# Recognition of a ketosteroid isomerase-related protein by a nanobody

The target, a ketosteroid isomerase-related protein from Actinomycetes: MSSNVEIVRKMYSDLAEGNFDAIFEALAPDVEWAEPELEYLPYPGLTKGRDNVAAEVFAKIPGVYEKIEFIPEVLIDGGATVTVMGPATTKGPYGAAEHFRFAHVVRVEGGKVVRFDHFVDTHKIARTLSARPDSA

The starting nanobody: EVQLLESGGGEVQPGGSLRLSCAASGFTVSSVMMHWYRQAPGKQREWVSTIFRKGLIHYAESVKGRFTISRDNAKNTLYLQMSSLRAEDTAVYYCARVEKGSGARLVWGQGTLVTVKP

The site is largely helical. Target F20, F24, A54, A55, A59 and P62 form a nonpolar surface, bordered by acidic D21 and D51 and a strand beginning at E66. Numbering is sequential along each chain and follows no antibody scheme.

Every structure and outcome here comes from computation, with no experiment behind it. Each step mutates the reference, the best nanobody so far.

## 1. H58Y and A104V

Binder H58 hydrogen-bonds to the backbone of target D51, while A104 in CDR3 rests against target Y65 and K67. By the model, the mutant is more likely to bind, and it becomes the reference. Y58 bonds to target D51, and V104 adds target I61 and I68 to its contacts. The extra nonpolar packing may help, though neither mutation is tested alone.

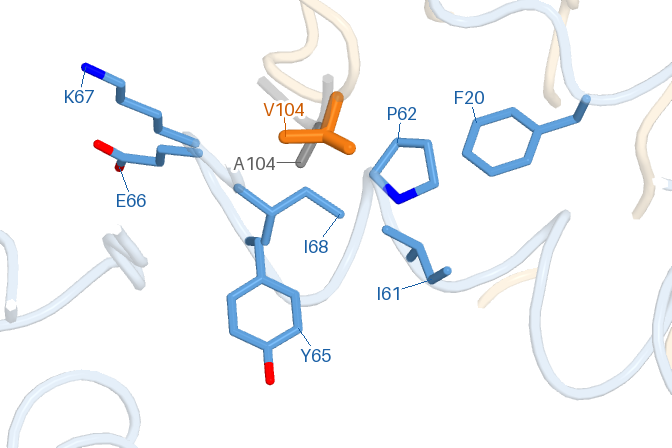
A104V near target I61, Y65, K67 and I68, with the old side chain gray, the new orange and target residues blue. The close-ups each come from a single predicted structure, whose polar contacts are dashed; the text goes by what most predictions agree on, which may be fewer bonds.

## 2. L56V and V104M

Binder L56 touches target F24, and V104 lies beside the target strand. Binding becomes less likely in the model, so neither mutation stays. V56 loses steady contact, and M104 shifts toward target F20 and P62. Either the shorter reach or the added bulk could be responsible.

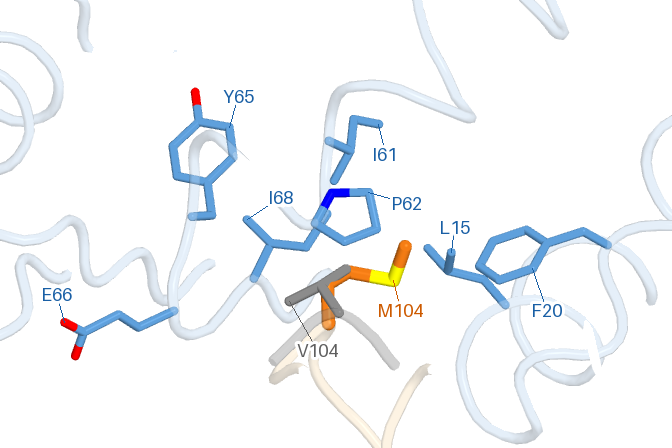
V104M among target F20, I61, P62 and I68.

## 3. R53P and R105Y

Binder R53 bonds through its backbone to target D21, while R105 only grazes target E66. The model finds this pair far less likely to bind and cannot place the nanobody reliably; the reference stands. Proline lacks an amide hydrogen and restricts the backbone, which may disrupt CDR2.

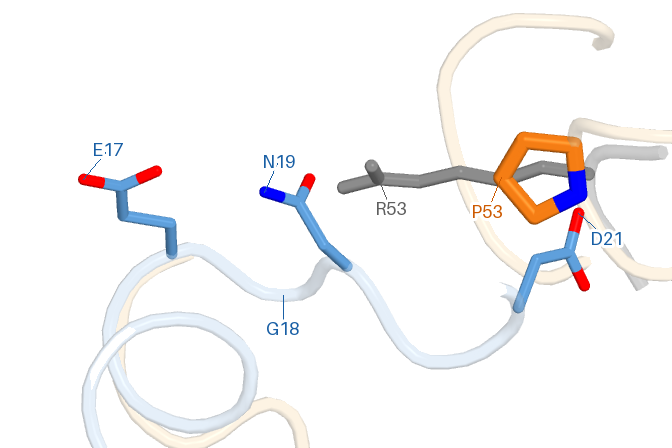
R53P beside target N19 and D21.

## 4. Y58A and R105Y

Binder Y58 contacts target D51, A54 and A55, and R105 again starts at the fringe of target E66. The result is far more likely to bind, by the model, and both mutations are kept. A58 touches only target A55, Y105 lies against target E66, and binder F52 gains target A59. A small residue at 58 may let CDR2 settle better, but the credit cannot be divided.

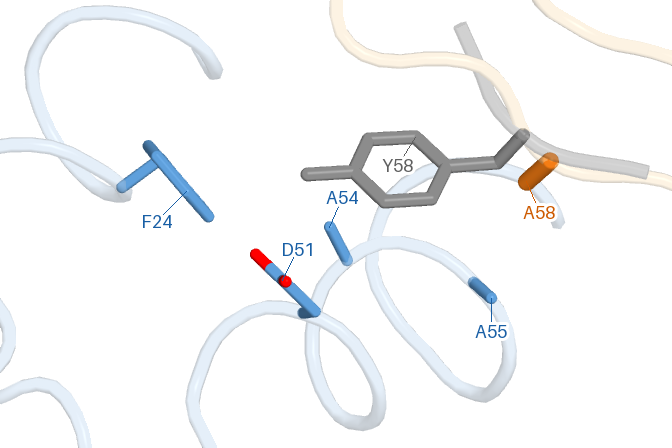
Y58A facing target D51, A54 and A55.

## 5. R53H and K100H

Binder R53 holds target D21, whereas K100 has no lasting partner. Predicted binding is far less likely, and the pair is dropped. H53 preserves the backbone bond, H100 meets target E17, and CDR3 loses packing against target I68 and E66. The new contact may draw the loop away from the strand.

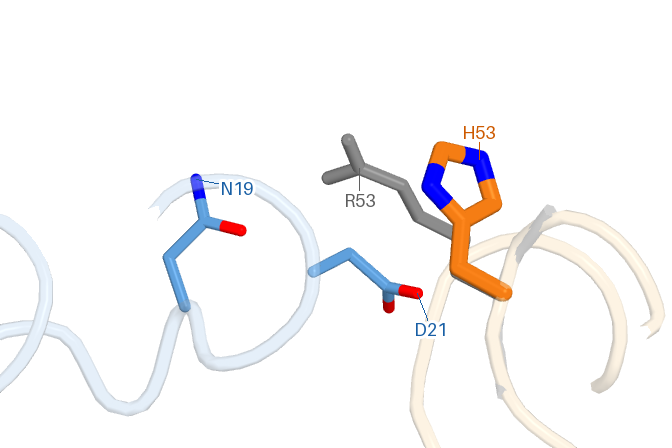
R53H near target N19 and D21.

## 6. E99G

E99 in CDR3 makes no steady contact with the target. With glycine there, the model rates the nanobody more likely to bind, making it the reference. G99 merely brushes target E17, but binder M33 and Q44 gain hydrogen bonds to target D21 and Y94, while some other contacts lapse. Glycine may free the loop, or remove a charge unwelcome near an acidic surface.

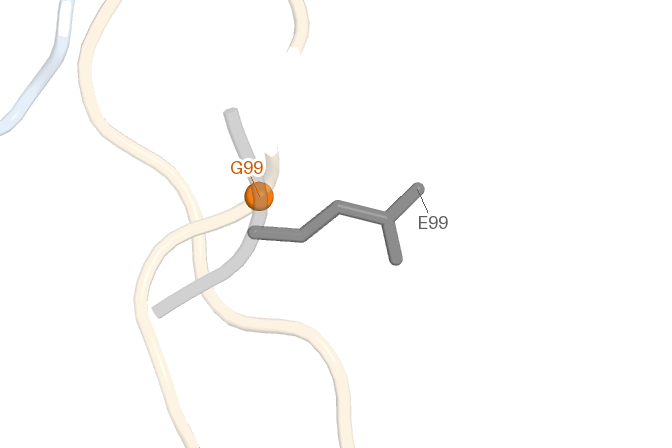
E99G, with no target residue near enough to draw.

## 7. M33R and V98Q

Binder M33 covers target F20 and P62, and V98 meets target G18 and P62. This variant is far less likely to bind, by the model, and is discarded. No reliable complex emerges. Burying charged or polar groups against this nonpolar patch is a plausible cost.

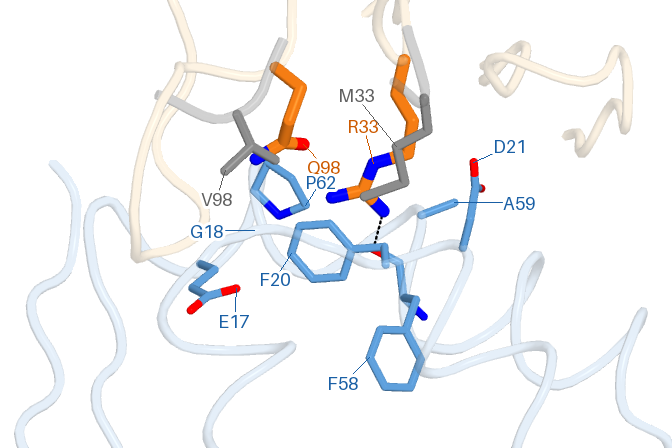
M33R and V98Q around target G18, F20 and P62.

## 8. T50Y and F52M

In CDR2, T50 touches target A59, and F52 spans target A54, F58 and A59. The model makes binding far less likely, leaving the reference unchanged. Y50 reaches target A54, while M52 moves to target D21 and F24. The tyrosine may crowd its neighbor off the helix, or methionine may replace the ring poorly.

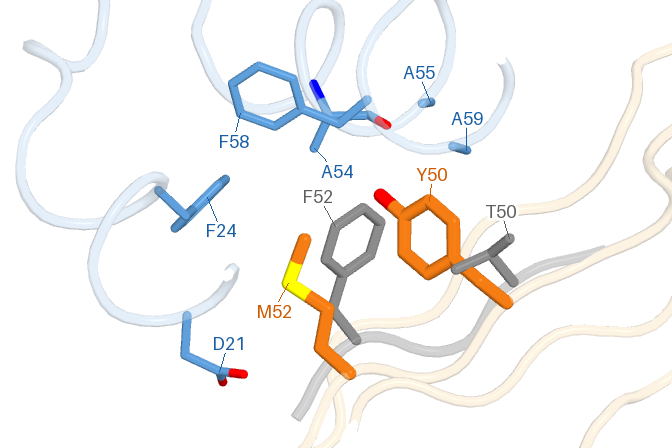
T50Y and F52M near target F24, A54, F58 and A59.

## 9. T50Y and V98L

Binder T50 and V98 sit against target A59 and P62, respectively. Enlarging both gives a design far less likely to bind in the model, and it is set aside. Its placement is uncertain, so crowding is only a conjecture.

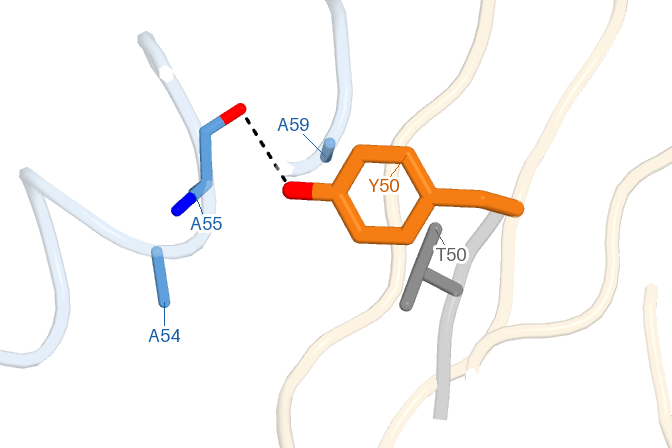
T50Y beside target A54, A55 and A59.

## 10. R53K and V98A

Binder R53 leans on target D21, and V98 on target G18 and P62. By the model, binding is far less likely, and the reference holds. K53 keeps the backbone bond but not the packing, and A98 has no steady contact. A gap left by the valine could explain the loss.

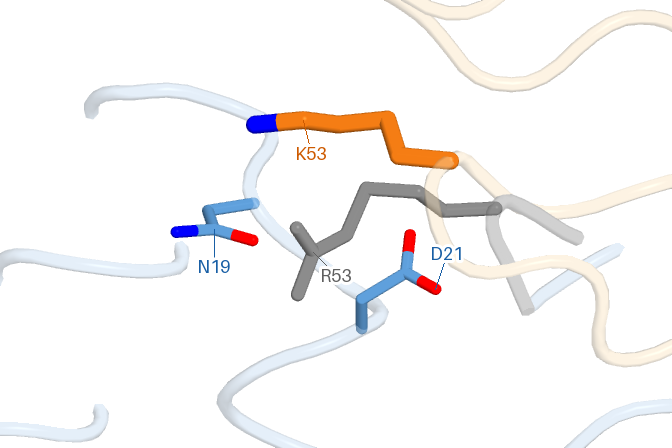
R53K next to target N19 and D21.

## 11. R53A and S102G

Binder R53 contacts target D21, while S102 hydrogen-bonds to target E69 and, through its backbone, to target K67. The mutant is about as likely to bind, by the model, and is not adopted. A53 retains its contacts, and G102 trades target E69 for a backbone bond to target A16. Backbone interactions apparently suffice here, unless the two effects cancel.

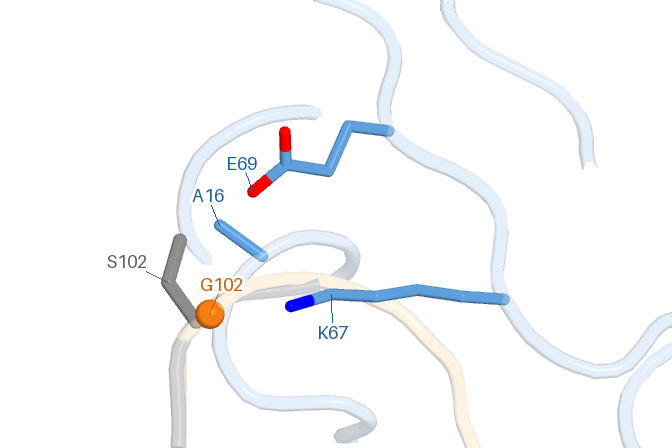
S102G with target A16, K67 and E69.

## 12. V104A

Binder V104 now nestles among target L15, F20, P62 and I68. Reverting it makes the nanobody far less likely to bind, according to the model, so valine stays. A104 reaches only target F20 and I68. This single mutation isolates the value of valine, which probably fills the hollow more completely.

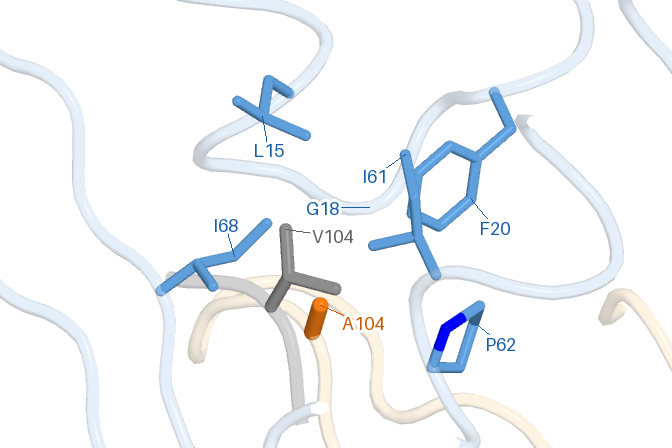
V104A amid target L15, F20, P62 and I68.

## 13. A58I and V98T

Binder A58 touches target A55, and V98 bridges target G18 and P62. The model judges the pair far less likely to bind, and neither is retained. I58 adds target A54, while T98 loses target P62. Bulk at 58 or a hydroxyl in nonpolar surroundings at 98 may be the cause.

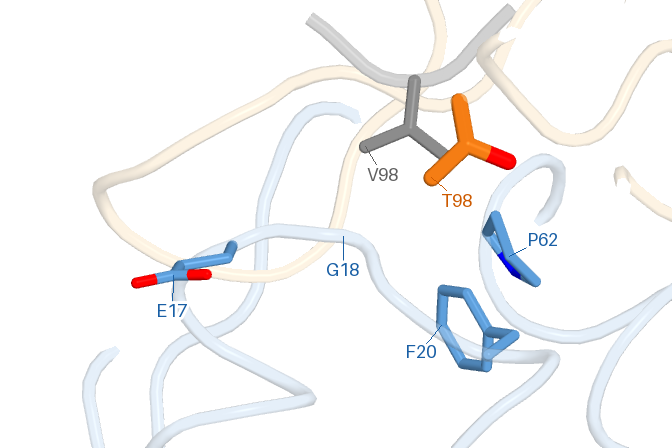
V98T near target G18, F20 and P62.

## 14. G103A

Binder G103 shares a backbone hydrogen bond with target A16. One added methyl leaves modelled binding far less likely, and glycine remains. A103 touches target L15 instead, and binder S102 loses its bond to target K67. The loop seems to need a shape that glycine adopts more easily.

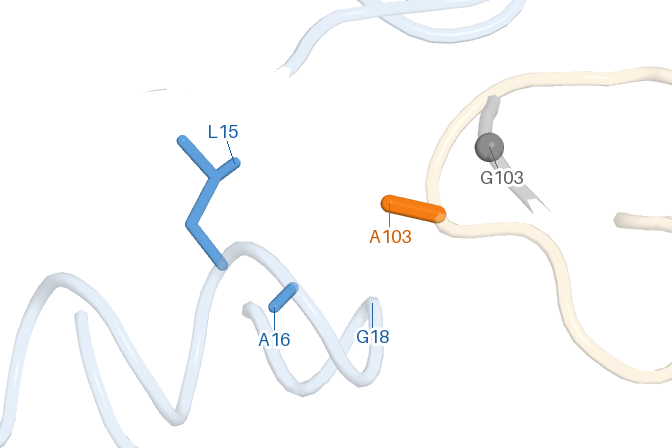
G103A near target L15, A16 and G18, with the old binder overlaid on the new pose.

## 15. R53H and S102H

Binder R53 bonds to target D21, and S102 to target K67 and E69. With two histidines the design is less likely to bind, by the model, and the reference is kept. H53 preserves its contacts, but H102 loses target E69. Unlike glycine, it gains no replacement bond, which may explain the difference.

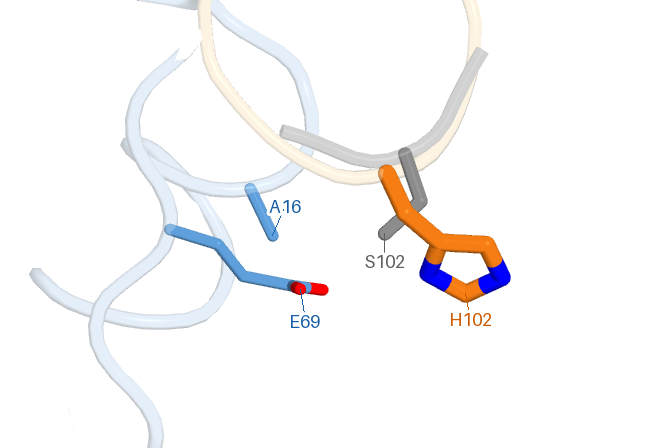
S102H beside target A16 and E69.

## What the target wants

The best design comes from step 6 and carries H58A, E99G, A104V and R105Y. By the model, it is far more likely to bind than the starting nanobody, with a confidently predicted interface.

Its sequence: EVQLLESGGGEVQPGGSLRLSCAASGFTVSSVMMHWYRQAPGKQREWVSTIFRKGLIAYAESVKGRFTISRDNAKNTLYLQMSSLRAEDTAVYYCARVGKGSGVYLVWGQGTLVTVKP

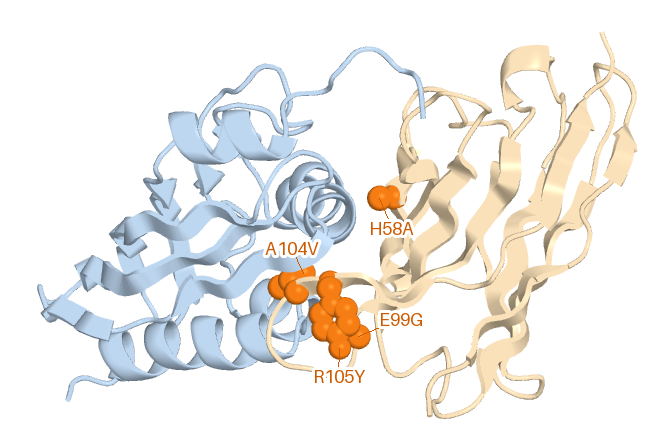
The final complex, with the target pale blue, the binder pale orange and the mutated side chains as orange spheres.

The predictions favor a closely fitted, mostly nonpolar center. Binder M33, V98 and V104 cover the patch around target F20 and P62, while binder W47, T50 and F52 surround target A59. Valine is favored at 104 and, on evidence from paired mutations, at 98. Alanine at 58 and tyrosine at 105 are favored together.

At the rim, the predictions favor glycine at binder 99 and 103, and backbone hydrogen bonds to target A16, D21, K67 and I68. Binder 53 and 102 tolerate alanine and glycine as a pair. The likely things to avoid, each seen only alongside another mutation, are proline or histidine at 53, polar groups at 33 and 98, and extra bulk at 50, 58, 98 and 104.